# Refining a Nanobody Interface on a 3-Hydroxyacyl-ACP Dehydratase

The target is a 3-hydroxyacyl-ACP dehydratase from Bacteroidota.

Target sequence: MLLINDFFYLQSSSHTDGTIAAQLRLNAAHRIFEGHFPGQPVVPGVCMVQIIKEILEAALGKTLQLRKADHIKFLAVIDPQKSADVDAAIRYTCSEDIYEVTASLFKEGTVYVKLRGNFTVSGRSS

Starting nanobody, numbered sequentially along the chain: QVQLVESGGGLVQVGGSLRLSCVVSGSFYNLPFIGWYRQAPGKRREMVADIFVIDDINYAGSVKGRFTISRDNAKKTSYLQMNNVKPEDTGVYYCRLIRPNDYWGQGTQVTVSS

This is the structural model for those sequences.
């Protein structure tokens, strides 16, 4: 499922030397928040991981699949009504079409999620 | 709004040690992404070390075991401890903060003499 330009919008980004930094804005009116949760919108953890994946794909110009998650830590809840602006940071190295990735979603002093794992190119073979 | 100021560069003998500091001005609570880069004459700027998010520290292969990056959030400062320096470590060292704009310091010269 594609979240970019629907669940979130990429406001700015940079990509230099295997490091991606981005500012994104959540669509606080998205229908996902009607079910998760009524009266108290919370970004689902799977959406946080998908956001990281889609930002990485956009920066690389590739379609990726999360092959292995060594660690995923959900450290704080994202309430889009309190802040629709979220920062992302992704660091990767690549060897033989395997991308070793460390990534986070955060805002100011709050880290929402940390992910360490690897992605492989999917869809078309590289 | 955000300024990065490196200090601690200078002349150091082969095998010696030097500690670089990068002070970040402006709002700074948890620095999720700070790094050190260097540029030797006639070469491209290269990553030396960084701290990504809270605990993901990475080093260039050429400095592993000799250099240590750290940070002190109370002082808004990142450090690069350079031990057992070699002639190839000579260059201008830059502090970098990415959020999401690239912020670079002015650089501090490190010269390794034999």
């Amino acid at each position: 499922m594609l979240l970019i330009n629907d669940f979130f919008y990429l406001q700015s980004s940079s990509h230099t030397d295997g490091t991606i930094a981005a500012q994104l804005r959540l669509n606080a009116a998205h229908r996902i928040f009607e079910g998760h949760f009524p009266g108290q919108p919370v970004v689902p953890g799977v959406c946080m991981v998908q956001i990281i994946k889609e930002i990485l794909e956009a920066a690389l110009g590739k379609t990726l699949q999360l092959r292995k998650a060594d660690h995923i830590k959900f450290l704080a809840v994202i309430d889009p009504q309190k802040s629709a602006d979220v920062d992302a940071a992704i660091r990767y190295t690549c060897s033989e079409d395997i991308y070793e990735v460390t990534a986070s979603l955060f805002k100011e002093g709050t880290v929402y999620v940390k992910l360490r794992g690897n992605f492989t190119v999917s869809g078309r073979s590289s | 709004q955000v300024q990065l100021v490196e200090s601690g560069g200078g002349l150091v003998q082969v095998g010696g040690s030097l500690r670089l500091s990068c002070v970040v001005s402006g709002s700074f609570y948890n620095l999720p992404f700070i790094g050190w880069y260097r540029q030797a004459p006639g070469k491209r700027r290269e990553m030396v070390a960084d701290i990504f998010v809270i605990d993901d520290i990475n080093y260039a292969g050429s400095v592993k075991g000799r250099f240590t990056i750290s940070r002190d959030n109370a002082k808004k400062t990142s450090y690069l401890q350079m031990n057992n320096v070699k002639p190839e470590d000579t260059g201008v060292y830059y502090c970098r903060l990415i959020r999401p704009n690239d912020y670079w310091g002015q650089g501090t010269q490190v010269t390794v003499s034999s």

All structures and binding effects described here were computed, not measured.

## 1. Phe52→Ile with Ile98→Val

The first variant combined Phe52→Ile in CDR2 with Ile98→Val in CDR3. Together, the substitutions are predicted to destabilize the complex. In the template, Phe52 lay against target residues Ala89, Ile90, Arg91, Thr102 and Ala103, while Ile98 packed on Ala21. The variant's interface was not modelled with confidence, so its new contacts are unknown. Both replacements are smaller, and lost nonpolar contact may have contributed, but the pair cannot be separated.

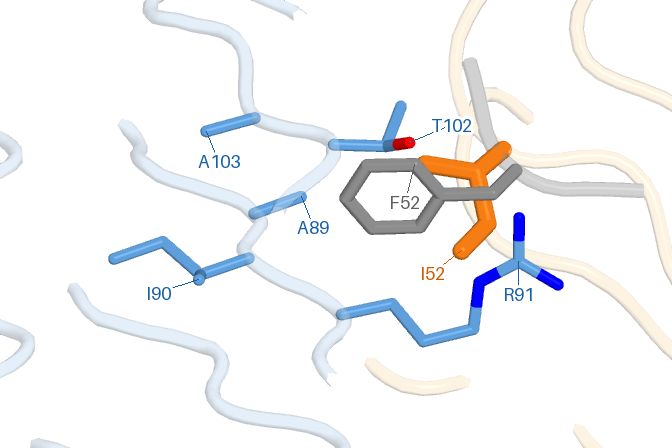
Close-up of Phe52→Ile (old side chain gray, new one orange) with target residues Ala89, Ile90, Arg91, Thr102 and Ala103 in blue. These views use one predicted model apiece and draw its polar contacts as dashes; some don't hold up in repeat predictions, and the text doesn't count them.

## 2. Val53→Gln, Asp56→Arg and Arg99→Asn

Two CDR2 substitutions, Val53→Gln and Asp56→Arg, were joined by Arg99→Asn in CDR3. Predicted affinity is much lower. Val53 had packed on target Ser104 and Lys114, Asp56 had only grazed Thr102, and Arg99 had formed a salt bridge with target Asp87. No reliable picture of the new interface emerged. Asparagine is uncharged and cannot keep that salt bridge, which may explain part of the loss; the shares of the three changes remain unknown.

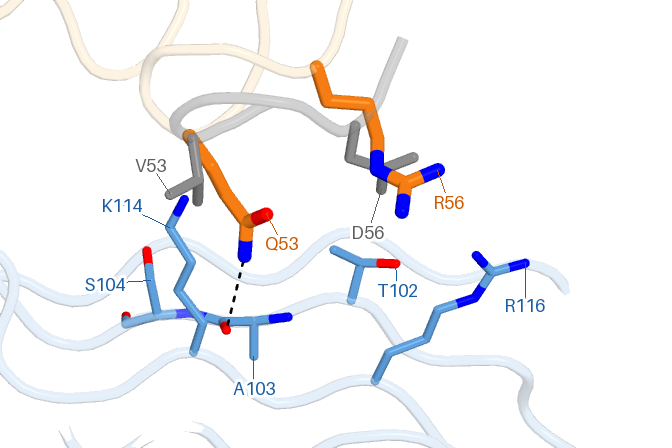
Close-up of Val53→Gln and Asp56→Arg with target residues Thr102, Ala103, Ser104, Lys114 and Arg116.

## 3. Phe52→Tyr with Asp56→Pro

This variant changed two CDR2 residues of the original template, Phe52→Tyr and Asp56→Pro. Predicted binding is greatly reduced. Phe52 had covered the patch from Ala89 to Arg91 together with Thr102 and Ala103; Asp56 had made slight contact with Thr102. The model left the replacements' positions uncertain. Tyrosine keeps the aromatic ring but adds a polar hydroxyl, which may suit this largely nonpolar patch less well. The proline could equally have been responsible.

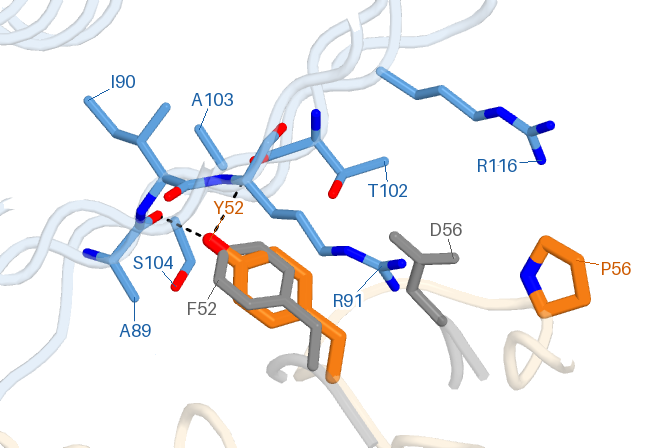
Close-up of Phe52→Tyr and Asp56→Pro with target residues Ala89, Ile90, Arg91, Thr102, Ala103, Ser104 and Arg116.

## 4. Phe33→Ser, Asp56→Tyr and Asp102→Leu

One substitution was made in each CDR: Phe33→Ser in CDR1, Asp56→Tyr in CDR2 and Asp102→Leu in CDR3. The combination is expected to reduce affinity. All three original side chains touched the target only lightly: Phe33 at Thr19 and Arg91, Asp56 at Thr102, and Asp102 at Ser14 and Thr16. The new contacts could not be assigned dependably. Two negative charges were lost near a target surface containing Arg91 and Arg116, a plausible but unproven cause.

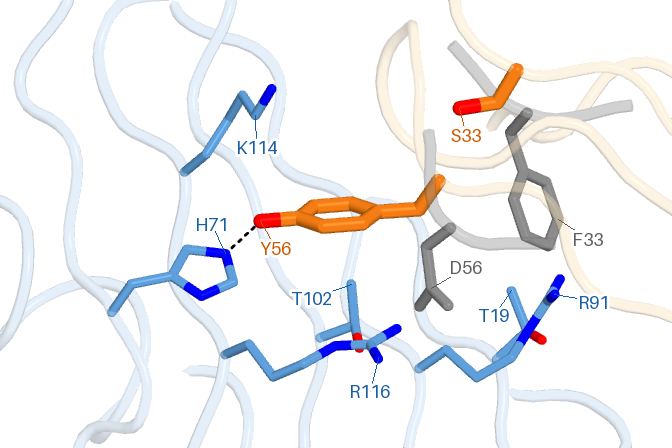
Close-up of Phe33→Ser and Asp56→Tyr with target residues Thr19, His71, Arg91, Thr102, Lys114 and Arg116.

## 5. Phe52→Leu with Asp56→Glu

Here Phe52→Leu was paired with the conservative Asp56→Glu, both in CDR2. The complex is predicted to be strongly destabilized. The template's Phe52 contacts spanned Ala89, Ile90, Arg91, Thr102 and Ala103, whereas Asp56 barely met Thr102. Neither new side chain had a trustworthy modelled position. Glutamate preserves the negative charge, so charge loss cannot be the reason; the smaller leucine may have filled the patch less well, but the longer acid may also have mattered.

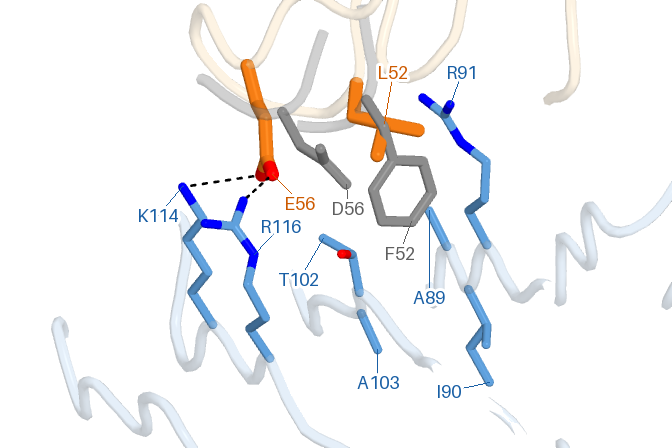
Close-up of Phe52→Leu and Asp56→Glu with target residues Ala89, Ile90, Arg91, Thr102, Ala103, Lys114 and Arg116.

## 6. Ile54→Tyr with Asp102→Glu

Ile54→Tyr in CDR2 was combined with Asp102→Glu in CDR3. Predicted binding is improved, and this variant became the new template. Ile54 had made only slight contact with target Val111. Tyr54 packed on Gly109 and Val111, and its side chain hydrogen-bonded to the backbone of Gly109. Glu102 lightly touched Thr16, without the earlier contact to Ser14. Tyrosine's combination of ring and hydroxyl offers a likely reason for the gain, although Glu102 was not tested separately.

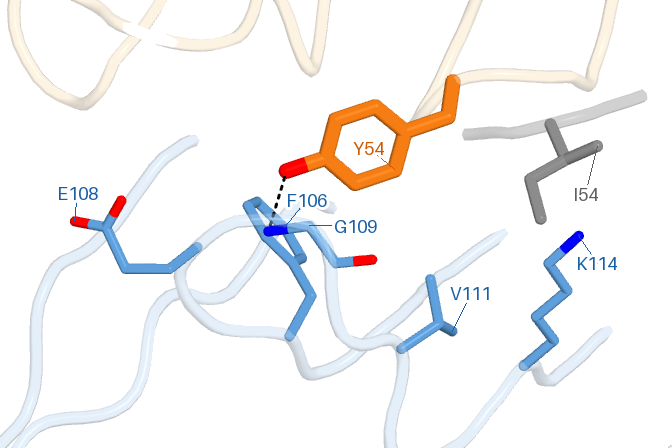
Close-up of Ile54→Tyr with target residues Phe106, Glu108, Gly109, Val111 and Lys114.

## 7. Phe52→Leu

With Tyr54 and Glu102 now in the template, Phe52→Leu was tested alone. It is predicted to lower affinity. Leu52 kept contacts with target Ala89, Arg91 and Thr102 but lost those with Ile90 and Ala103. Neighboring Val53 also stopped packing on Ser104. The smaller, nonaromatic side chain probably covered too little of the patch.

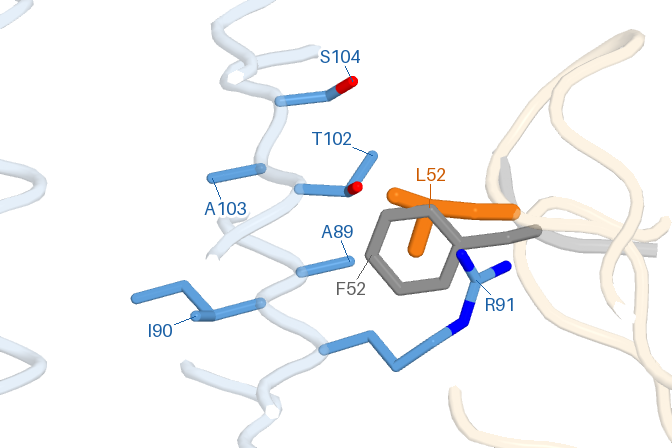
Close-up of Phe52→Leu with target residues Ala89, Ile90, Arg91, Thr102, Ala103 and Ser104.

## 8. Asn30→Pro with Val53→Ser

The next variant joined Asn30→Pro in CDR1 to Val53→Ser in CDR2. Predicted binding is reduced. In the template, Asn30 had a slight contact with target Gly109, while Val53 packed on Ser104 and Phe106. The replacement contacts were not resolved with confidence. Serine is smaller and more polar than valine, so weaker packing against Phe106 is one possible reason, though the proline's effect cannot be excluded.

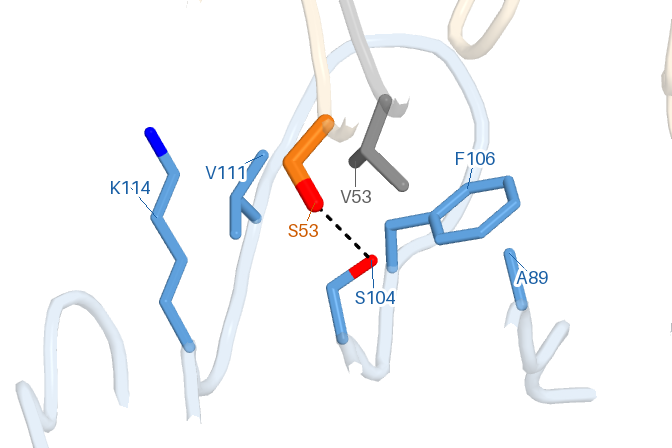
Close-up of Val53→Ser with target residues Ala89, Ser104, Phe106, Val111 and Lys114.

## 9. Pro32→Gly

A single CDR1 substitution, Pro32→Gly, was made in the same template. The complex is predicted to be destabilized. Pro32 had packed on target Phe106; Gly32 only skimmed it. Because glycine has no side chain beyond hydrogen, the loss of nonpolar contact is a reasonable explanation.

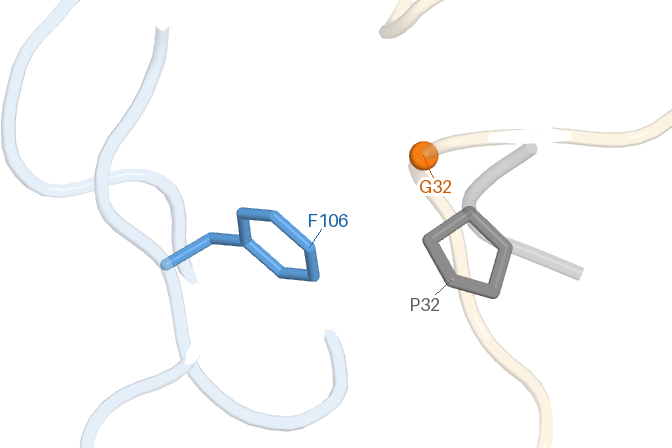
Close-up of Pro32→Gly with target residue Phe106.

## 10. Asp50→Ser with Asp56→Val

Two CDR2 acids were replaced together, Asp50→Ser and Asp56→Val. This is expected to reduce affinity severely. Asp50 had formed a salt bridge with target Arg91, and Asp56 had bridged both Arg91 and Arg116. The new interface could not be modelled reliably, but neither serine nor valine carries the charge needed for these pairings. Their loss probably explains much of the decline, without showing which aspartate mattered more.

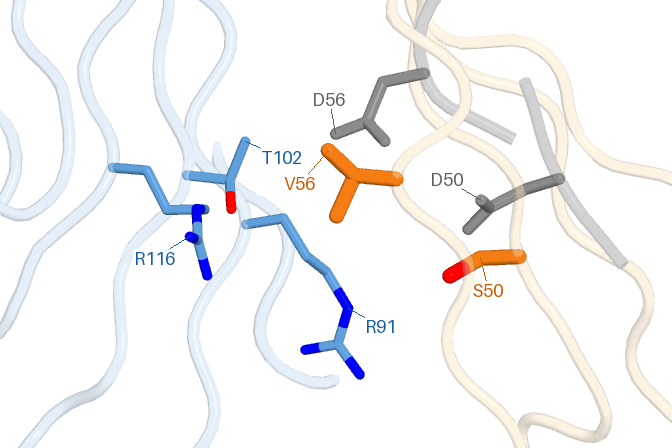
Close-up of Asp50→Ser and Asp56→Val with target residues Arg91, Thr102 and Arg116.

## 11. Phe52→Leu, Tyr54→Ile and Asp56→Trp

Three CDR2 positions changed at once: Phe52→Leu, Tyr54→Ile and Asp56→Trp. Predicted affinity is far lower. The template residues had supplied, respectively, broad packing from Ala89 to Ala103, a hydrogen bond to the Gly109 backbone with packing on Val111, and salt bridges to Arg91 and Arg116. The variant's contacts remained uncertain. Uncharged tryptophan cannot replace those salt bridges, a likely contributor among three inseparable changes.

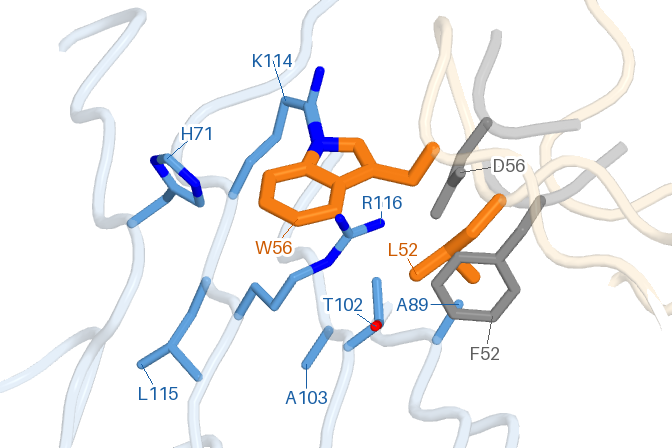
Close-up of Phe52→Leu and Asp56→Trp with target residues His71, Ala89, Thr102, Ala103, Lys114, Leu115 and Arg116.

## 12. Tyr29→Lys, Pro32→Ala and Phe52→Met

Tyr29→Lys and Pro32→Ala in CDR1 were combined with Phe52→Met in CDR2. The variant is predicted to stabilize the complex greatly, and it became the template. Position 29 had no steady target contact before or after. Ala32 touched Ala21, Ala89 and Phe106 only lightly. Met52 retained packing on Ala89, Arg91, Thr102 and Ala103, but not Ile90.

Elsewhere, Asn30 gained a hydrogen bond to the Glu108 backbone and Phe33 packed on Ala89 and Arg91, while Val53 lost Ser104 and Ile98 lost Ala21. The new CDR1 contacts may outweigh the losses, but no single substitution can take the credit.

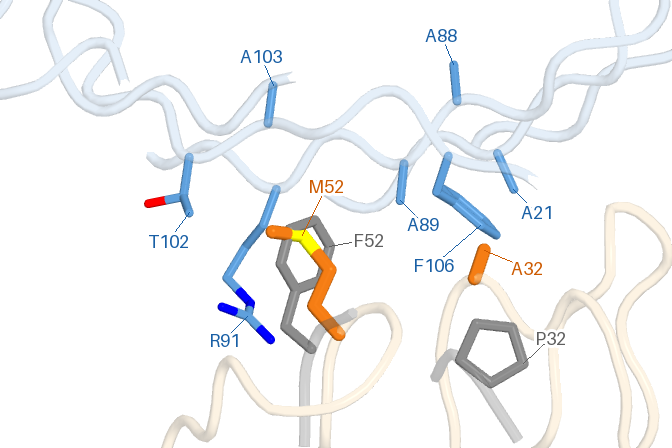
Close-up of Pro32→Ala and Phe52→Met with target residues Ala21, Ala88, Ala89, Arg91, Thr102, Ala103 and Phe106.

## 13. Ile98→Val

Ile98→Val was now tested alone in CDR3. Predicted affinity is higher, and valine was carried forward in the new template. Ile98 had lightly touched target Ser14, Thr19 and Ala21; Val98 kept only Ser14 and Ala21. Tyr37 gained packing on Asp17, but Arg96 lost its hydrogen bond to Thr16. This mixture of gains and losses does not clearly explain the improvement.

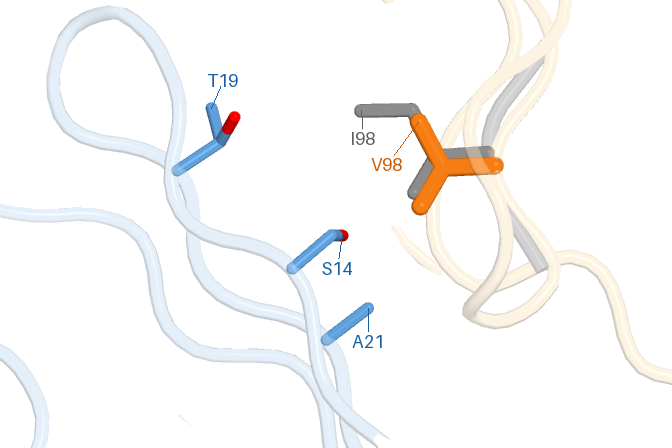
Close-up of Ile98→Val with target residues Ser14, Thr19 and Ala21.

## 14. Leu31→Ile

In CDR1, Leu31→Ile exchanged one nonpolar side chain for another of the same size. The substitution is expected to enhance affinity, and the variant became the template. Both residues made only marginal contact with target Phe106. The contacts therefore offer no explanation for the gain.

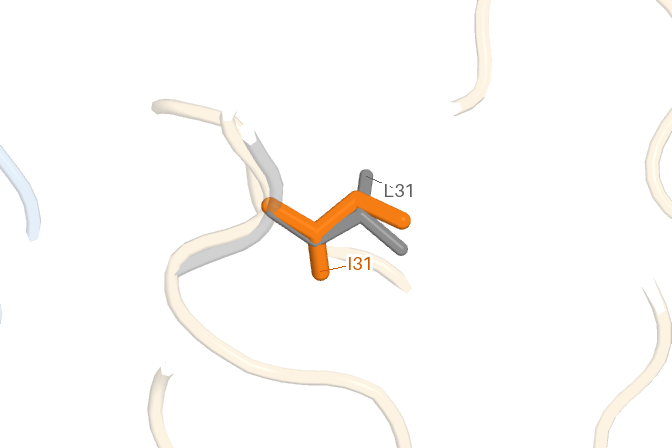
Close-up of Leu31→Ile, with no target residue close enough to be drawn.

## 15. Asp55→Glu with Pro100→Leu

Asp55→Glu in CDR2 was paired with Pro100→Leu in CDR3. Predicted binding is reduced. Glu55 preserved the salt bridge with target Lys114. Pro100, however, had packed on Ser12, Ser13, Ala21, Ala22 and Gln23, and its backbone had hydrogen-bonded to Ser14; Leu100 packed only on Gln23. The lost contacts at position 100 are the likelier cause, although the substitutions were not separated.

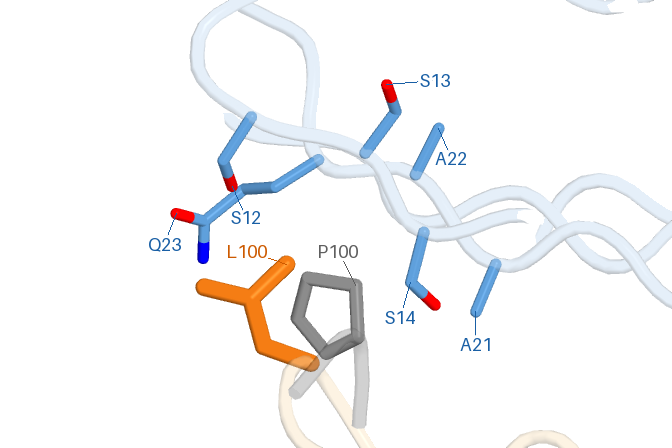
Close-up of Pro100→Leu with target residues Ser12, Ser13, Ser14, Ala21, Ala22 and Gln23.

## 16. Met52→Phe

Met52→Phe restored the original CDR2 residue within the current template. It is predicted to destabilize the complex. Phe52 kept all of Met52's contacts, with Ala89, Ile90, Arg91, Thr102 and Ala103, and added Ser104. Yet Asp56 lost both its salt bridge and its backbone hydrogen bond to Arg91. Those polar losses may have outweighed the extra packing.

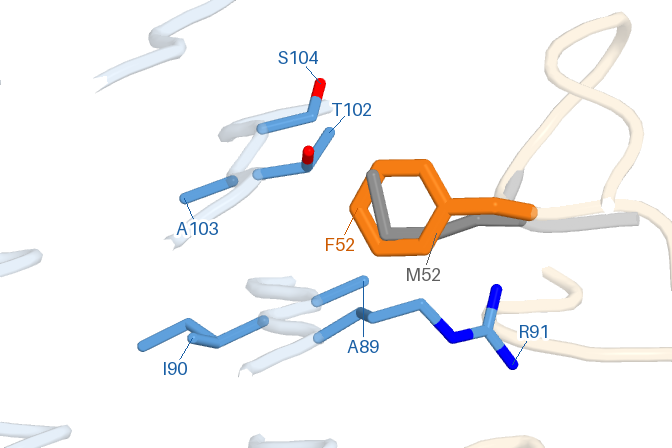
Close-up of Met52→Phe with target residues Ala89, Ile90, Arg91, Thr102, Ala103 and Ser104.

## The final design and its lessons

The best design was therefore the template containing Ile31, with Met52 retained. Its predicted affinity is far higher than that of the starting nanobody.

Final nanobody: QVQLVESGGGLVQVGGSLRLSCVVSGSFKNIAFIGWYRQAPGKRREMVADIMVYDDINYAGSVKGRFTISRDNAKKTSYLQMNNVKPEDTGVYYCRLVRPNEYWGQGTQVTVSS

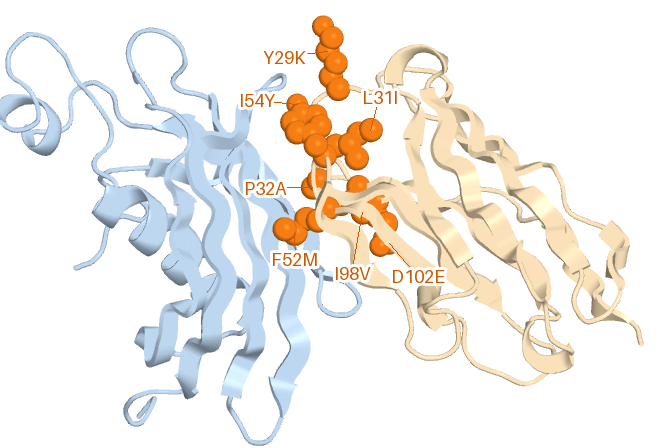
The whole final complex, with the target pale blue, the binder pale orange and the side chains that differ from the start shown as orange spheres.

The predictions favor a CDR2 that combines nonpolar packing with negative charge. Position 52 needs a sizable nonpolar side chain against Ala89, Ile90, Thr102 and Ala103. Methionine was favored over phenylalanine in the later template, and leucine fell below phenylalanine in an earlier one; isoleucine and tyrosine were tried only in combinations.

Acids at 50, 55 and 56 suit target Arg91 and Lys114. Replacing Asp56 always accompanied a loss, even with glutamate, but it was never changed alone. Tyr54 is favored beside Gly109 and Val111, while Val53 suits Phe106; evidence at both positions comes from combined substitutions.

In CDR1, Asn30 and Phe33 contribute contacts with the Glu108 backbone and with Thr19, Ala89 and Arg91. Glycine at 32 is best avoided, whereas alanine was acceptable within a favorable combination. In CDR3, Pro100 appears valuable along Ser12 to Gln23, and Glu102 reaches Thr16. Val98 and Ile31 are favored for reasons the contacts leave unclear.